User: The target is a DUF1024 family protein from Staphylococcus.

Target sequence: MAYKDMVLGQLTQTAIDERDSTYFEMAKEVEEVYRKAKAFDKVLELHSQHIDTSSIYGSDLPLYARRYEYYDDGLFAYEMYALIKNYLEDE

Starting binder sequence: PSPKEKRQARLIARHERHVAEVEDLFAIAIKTLKEIVVAFLRKHSPGGKVSDADAAAVEDKVQGHMMGTLKSVLAILRADLLAALN

Folding the sequences together gives this model.
């Protein structure tokens, strides 16, 4: 179970119970933090999927070069754009 | 202002906000990716040793790749804005 829903539910209920919109504004900020964290996680995941680590043990290249060979810069940019578009539309 | 001008101003303001959000996301992601990469190199290097020069080289590769991607994403967002303004 995600703590996000529990935190938002408690803040919303407290805002109602105390008639204090400050708790509602806190809930809005928490929602935005979770939305950004989700987008951040997706960016890191997409990046990791586009690094070729298969050469780490079978290449003449130094370790740092083998670790960060990228499969296709054009494909990565296109997939990143699609990810970003979904993030911006979730506003 | 006319209704058309109000719509265009709204689209431009939304675009500027989106650009700022994307730049912020990329800045944080690049910083974190550099840390992850250096940690990975240390984990897989003999004795856990990575020279400052090797760490900087990998960090520059991450920076360059991600900045190139950012520029491509922002170019597409700008093209979307221009199409919407027409």
């Amino acid at each position: 179970m995600a703590y996000k829903d529990m935190v938002l539910g408690q803040l919303t209920q407290t805002a109602i119970d105390e008639r204090d919109s400050t708790y509602f504004e806190m809930a809005k900020e928490v929602e935005e933090v979770y939305r950004k964290a989700k987008a951040f996680d997706k960016v890191l995941e997409l990046h990791s999927q586009h690094i070729d680590t298969s050469s780490i043990y079978g290449s003449d290249l130094p370790l740092y070069a083998r670790r960060y060979e990228y499969y296709d810069d054009g494909l990565f940019a296109y997939e990143m754009y699609a990810l970003i578009k979904n993030y911006l539309e979730d506003e | 202002p006319s209704p058309k001008e109000k719509r265009q101003a709204r689209l431009i303001a939304r675009h500027e906000r989106h650009v700022a959000e994307v730049e912020d996301l990329f800045a944080i992601a690049i910083k974190t990716l550099k840390e992850i990469v250096v940690a990975f190199l240390r984990k897989h290097s003999p004795g856990g040793k990575v020279s400052d020069a090797d760490a900087a080289a990998v960090e520059d590769k991450v920076q360059g790749h991600m900045m190139g991607t950012l520029k491509s994403v922002l170019a597409i967002l700008r093209a979307d804005l221009l199409a919407a303004l027409n």

Expert: All structures and binding outcomes here are predicted from models of the complex, not measured.

User: What happens when the binder gets A29E and V62L?

Expert: Predicted binding is weaker, so the starting design remains the current lead. Binder Ala29, in helix 1, originally rests against target Phe40, and binder Val62, in helix 2, against target Tyr68. The mutant cannot be placed reliably on the target. A charge beside an aromatic ring or extra bulk at position 62 could be responsible, but this pair does not separate them.

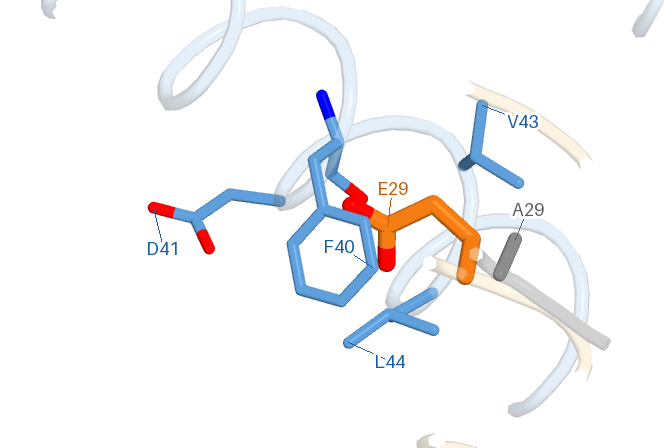
A29E is overlaid on the earlier pose near target Phe40, Val43 and Leu44, with the old side chain gray, the new one orange and target residues blue. Only one of the repeated predictions is pictured each time, with dashes for its possible hydrogen bonds; some don't hold up in repeat predictions, and the text doesn't count them.

User: How does V37A fare?

Expert: Predicted affinity increases, and this mutant becomes the current lead. Alanine in helix 1 touches target Tyr68, as valine did. That tyrosine also gains a contact with binder Phe40 and loses one with binder Lys61, suggesting that the smaller side chain lets the ring settle differently between the helices.

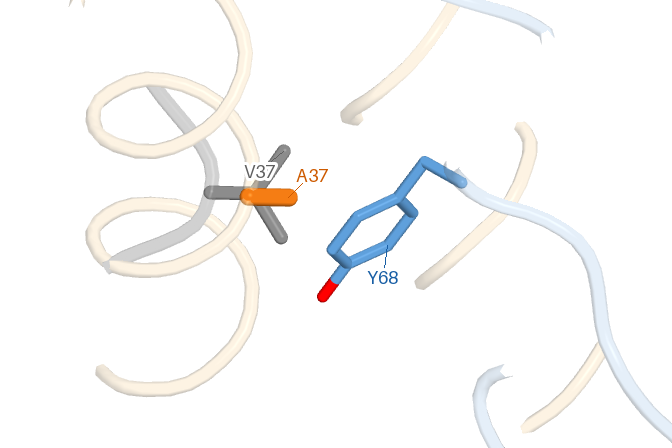
V37A is shown beside target Tyr68.

User: What about F40W in the binder?

Expert: The modelled interaction gets weaker, so phenylalanine stays. From helix 1 it reaches target Thr53, Arg67 and Tyr68, whereas tryptophan keeps only Thr53. The larger double ring probably fits this space less well.

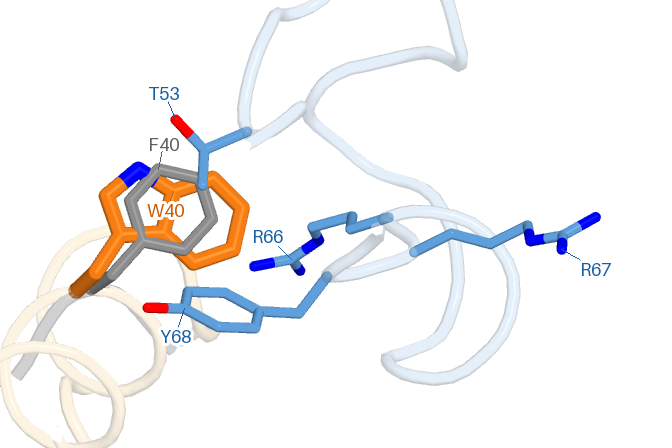
F40W appears with target Thr53, Arg66, Arg67 and Tyr68.

User: And V58I, H65I and M66V together?

Expert: This mutant is expected to be a much weaker binder and is dropped. In helix 2 of the current lead, Val58 touches target Tyr68, His65 lies against target Tyr70 and Phe76 while hydrogen bonding to Asp73, and Met66 meets target His47 and Phe76. No dependable bound arrangement emerges for the mutant. Isoleucine cannot form histidine's hydrogen bond, and valine lacks methionine's reach, though no single mutation can be blamed.

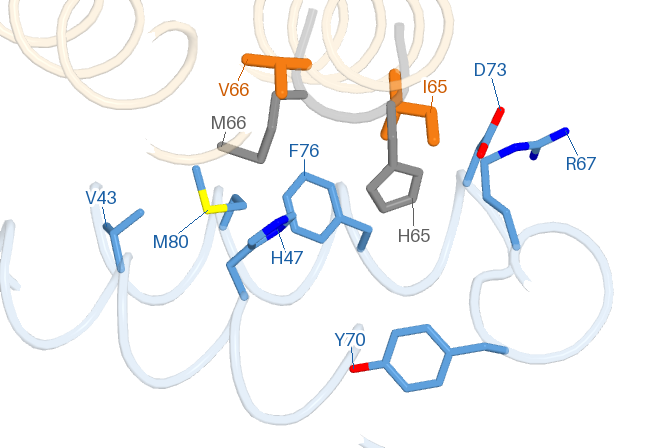
H65I and M66V are shown among target His47, Tyr70, Asp73 and Phe76.

User: What does V58G do?

Expert: Predicted affinity decreases sharply, and the current lead stands. Binder Val58 leans on target Tyr68, but with glycine there the docking becomes uncertain. Glycine removes the nonpolar side chain and tends to destabilize helices, so both the contact and the shape of helix 2 may suffer.

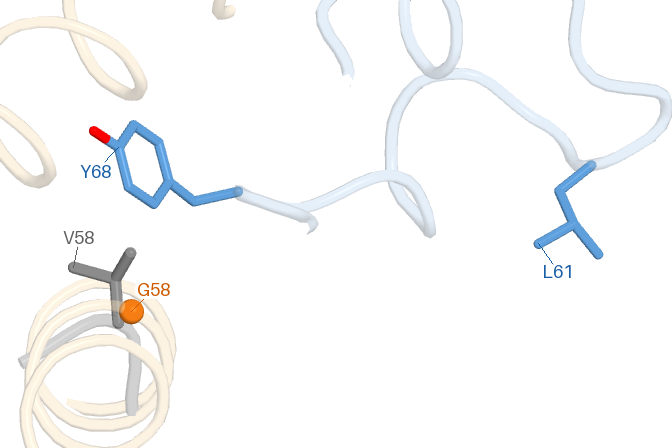
V58G is drawn with target Leu61 and Tyr68.

User: What if V62L is made alone?

Expert: It is predicted to diminish binding greatly, so valine is retained. Binder Val62 only grazes target Tyr68 and Tyr70 in the current lead, yet leucine leaves the model without a convincing complex. A light contact need not mean spare room: the longer, differently branched side chain may crowd these rings.

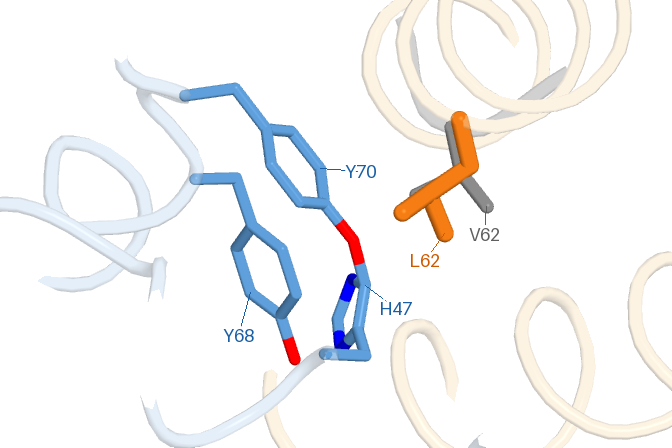
V62L appears near target His47, Tyr68 and Tyr70.

User: How does I76M compare?

Expert: The modelled interaction gets stronger, making this the current lead. Isoleucine in helix 2 touched target Tyr81, and methionine reaches both Tyr81 and Tyr78. Binder Leu77 and Asp80 also gain packing against target Tyr81. A longer, flexible side chain plausibly follows the two aromatic surfaces better than a branched one.

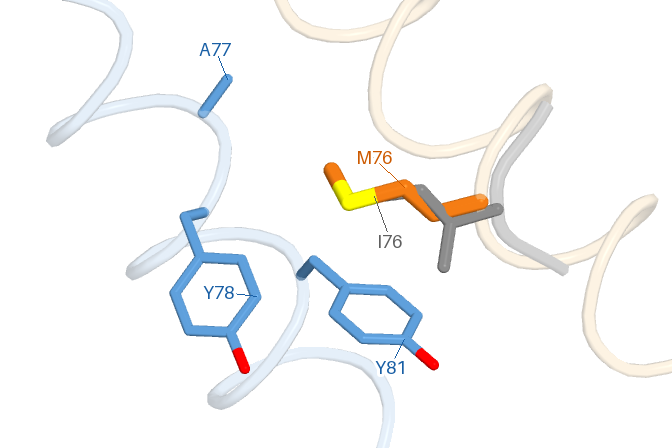
I76M is shown with target Ala77, Tyr78 and Tyr81.

User: What comes of I28A, V58I and K61Q?

Expert: Predicted binding is stronger, and all three are carried forward. Binder Ala28, in helix 1, keeps the contact with target Phe40. Binder position 58 gives up target Tyr68 and only brushes Ile56 and Arg66. In helix 2, Gln61 loses lysine's salt bridge to target Glu69, but preserves the hydrogen bond to the Tyr68 backbone and nestles against target Arg67, Tyr68 and Tyr70. Nearby, binder Phe40 trades target Arg67 for Ile56 and Tyr57. Glutamine's broader fit may help, but the credit belongs to the set.

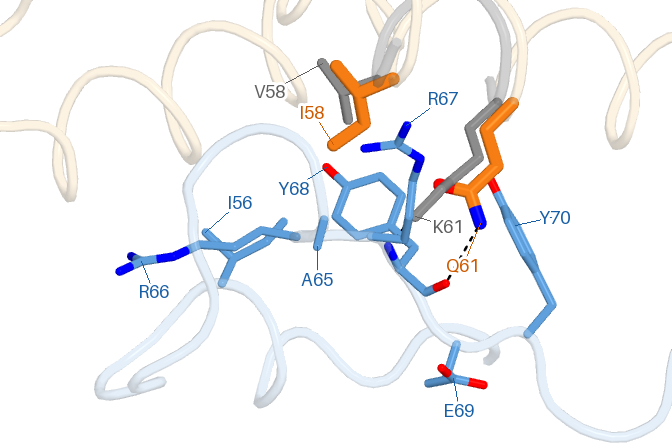
K61Q and V58I are drawn with target Ile56 and the stretch from Ala65 to Tyr70.

User: What about E21F with A57W?

Expert: Predicted affinity decreases, and neither is kept. Binder Glu21, in helix 1, forms a salt bridge with target Arg35, though it sits near the like charges of Glu32 and Glu91. Phenylalanine instead touches target Glu32, Lys36, Ala39, Tyr87 and Leu88. In helix 2, Trp57 presses on target Arg67, which alanine hardly reached. However, binder Val22 loses target Leu88, and binder Leu25 loses target Tyr87, so the added bulk may displace useful packing.

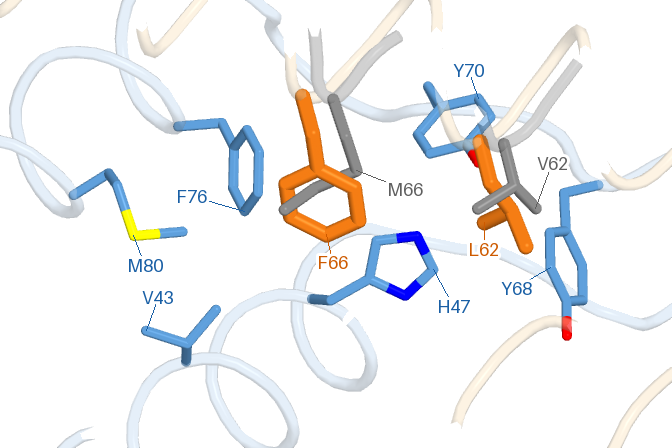
M66F and V62L are overlaid on the earlier pose.

Expert: That predicted comparison is independent of the pair V62L and M66F, which precedes it on the same current lead. For that pair, predicted binding is far weaker, and both mutations are discarded. Binder Val62 normally meets target Tyr68, and binder Met66 meets target His47 and Phe76, but the mutant has no trustworthy placement. V62L was already harmful alone, so the effect of M66F remains unknown.

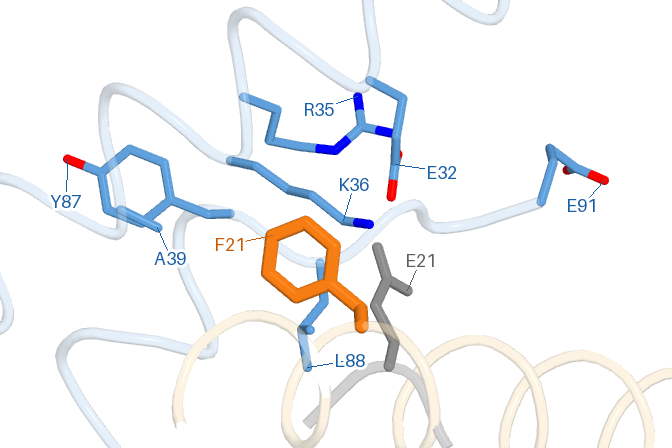
E21F is shown among target Glu32, Arg35, Lys36, Tyr87 and Leu88.

User: What does D54R do?

Expert: The modelled interaction gets much weaker, so aspartate stays. Binder Asp54, in helix 2, sits against target Leu63 and Tyr64, while arginine finds no lasting partner. Binder Leu41 also loses target Leu63 and Arg66, and binder His44 loses target Ile56. Reversing the charge and lengthening the side chain seem to unsettle this end of the interface.

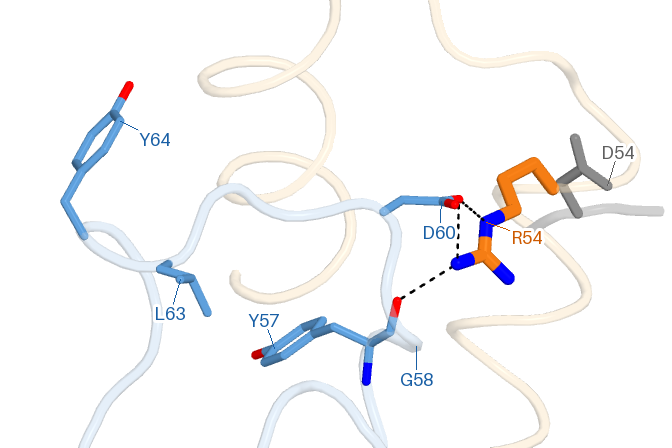
D54R appears with target Tyr57, Asp60, Leu63 and Tyr64.

User: How do R17K, H44Y and I58E fare?

Expert: Together they are predicted to diminish binding, and the current lead is unchanged. In helix 1, Lys17 forms a salt bridge with target Glu91 where arginine had no stable contact. Binder Tyr44 still touches target Ile56 and Tyr57, but the backbone hydrogen bond with Arg66 disappears. Binder Glu58 exchanges isoleucine's light contacts for a hydrogen bond to the backbone of target Tyr68. The new polar contacts may not repay the cost of drawing charges out of water, although the individual effects are unresolved.

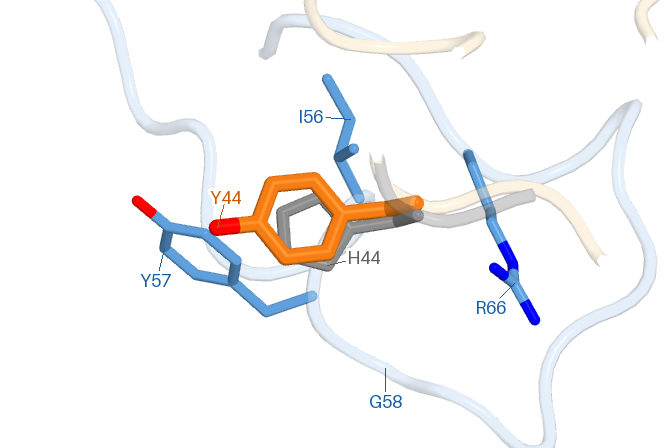
H44Y is drawn beside target Ile56, Tyr57 and Arg66.

User: And E21K with F40H?

Expert: This mutant is expected to be a stronger binder and becomes the current lead. Binder Lys21 gives up the salt bridge to target Arg35, but pairs with Glu32, formerly a like-charged neighbour, and touches Leu88. Binder His40 keeps target Ile56, leaves Thr53 and Tyr57, and both contacts and hydrogen bonds to Tyr68. Binder Asp24 also gains a salt bridge to target Lys36, and binder Asp54 a hydrogen bond to the backbone of target Tyr64. Better charge matching and a polar ring could each contribute.

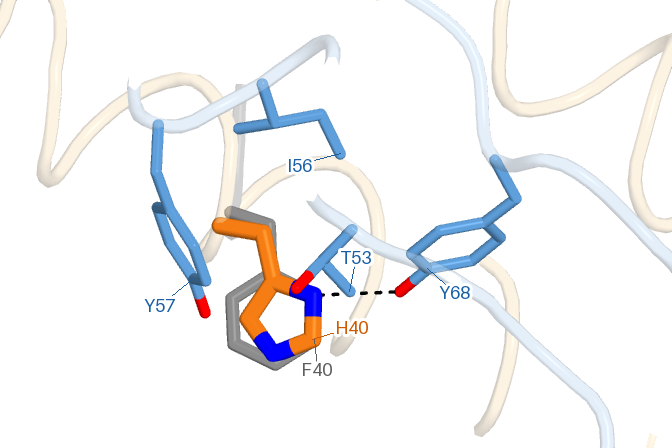
F40H is shown with target Thr53, Ile56, Tyr57 and Tyr68.

User: What happens with A37V and L77Y?

Expert: Predicted affinity decreases steeply, so neither is adopted. Binder Val37 only skims target Tyr68, where alanine sat closely. In helix 2, Tyr77 retains target Tyr81 but swaps Leu88 for Glu89, to which it hydrogen bonds. The binder shifts: its His18 and Val22 lose target Leu88, and its Asp24 loses target Lys36. Either enlargement might push it out of register, and valine was already the less favored residue at position 37.

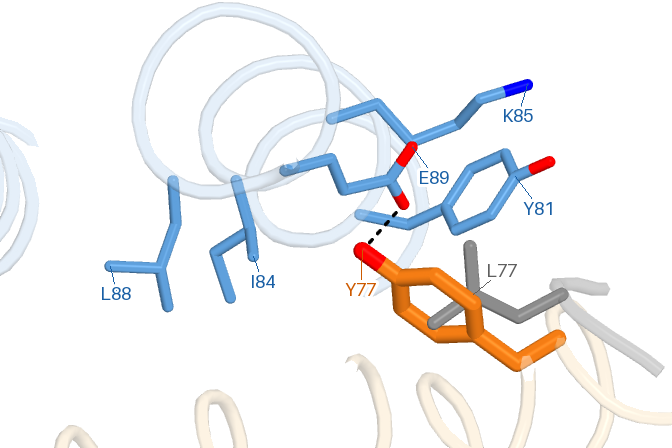
L77Y appears among target Tyr81, Ile84, Leu88 and Glu89.

User: What about K49F?

Expert: Predicted binding is about the same, and the current lead stays. Binder position 49 lies in a loop, and either side chain makes only glancing contact with target Leu63, which probably explains the indifference.

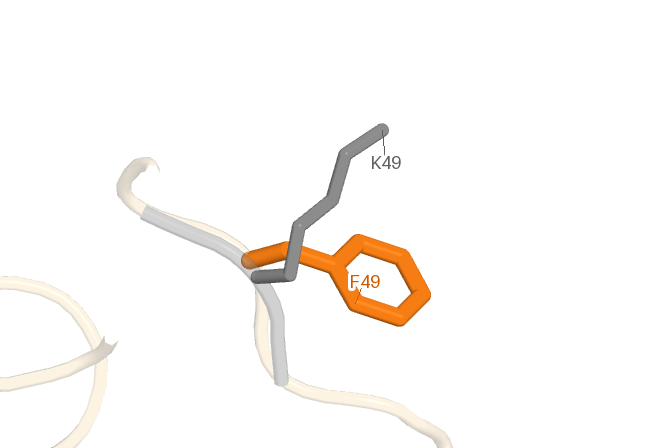
K49F is shown with no target residue close enough to be drawn.

User: How do L33P and V62I compare?

Expert: The mutant is expected to be a far weaker binder and is set aside. In the current lead, Leu33 lies against target Leu44 and His47, and Val62 against target Tyr68. After the mutations, no reliable complex is predicted. Proline lacks a backbone amide hydrogen and may disrupt helix 1, while isoleucine adds bulk where leucine was poorly tolerated. Neither effect is isolated.

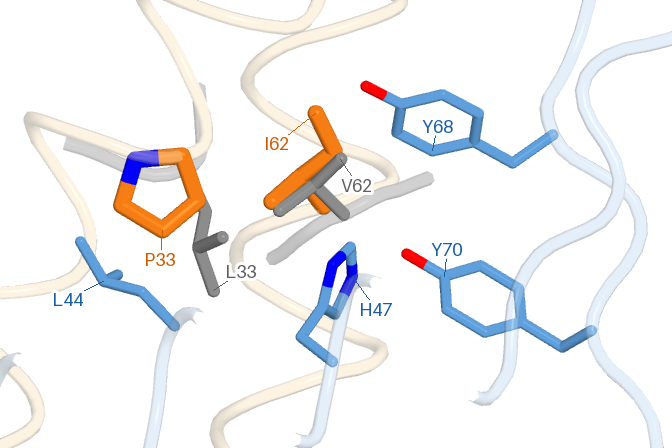
L33P and V62I are overlaid on the earlier pose near target Leu44, His47, Tyr68 and Tyr70.

User: Which design is best overall?

Expert: It carries E21K, I28A, V37A, F40H, V58I, K61Q and I76M. Its predicted binding is far stronger than the starting design's, and its interface is modelled with confidence.

Final sequence: PSPKEKRQARLIARHERHVAKVEDLFAAAIKTLKEIAVAHLRKHSPGGKVSDADAAAIEDQVQGHMMGTLKSVLAMLRADLLAALN

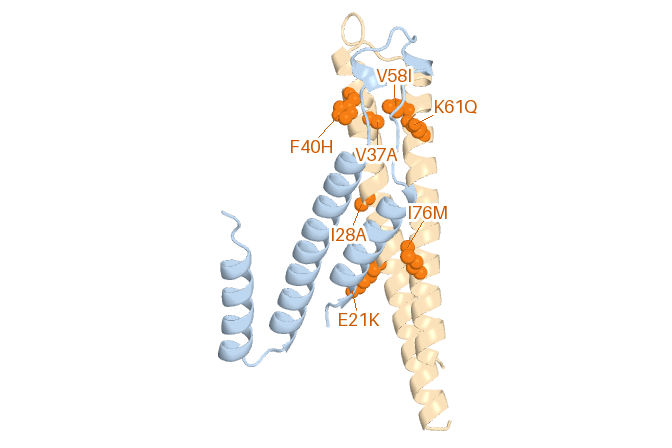
The final complex shows the target in pale blue and the binder in pale orange, with side chains that differ from the start as orange spheres.

User: What does this target want from a binder?

Expert: The predictions favor a nonpolar face spanning both helices. Binder Val22, Leu25, Phe26, Ala29 and Leu33 cover target Phe40, Val43, Leu44, Met80, Ile84 and Leu88, while binder His65, Met66 and Thr69 surround target Phe76. These roles rest mainly on modelled contacts. Single mutations give firmer support for a flexible methionine at binder position 76, against target Tyr78 and Tyr81, and for compact binder Ala37 and Val62 beside target Tyr68.

Around that core, the predictions favor binder Asp54 and a branched nonpolar residue at 58. Hydrogen-bonding His40 and Gln61, and Lys21 facing target Glu32, are favored in combination with other mutations. They argue against tryptophan at binder position 40, arginine at 54, glycine at 58 and leucine at 62, and less directly against proline in helix 1 or bulky rings that gain contacts at their neighbours' expense.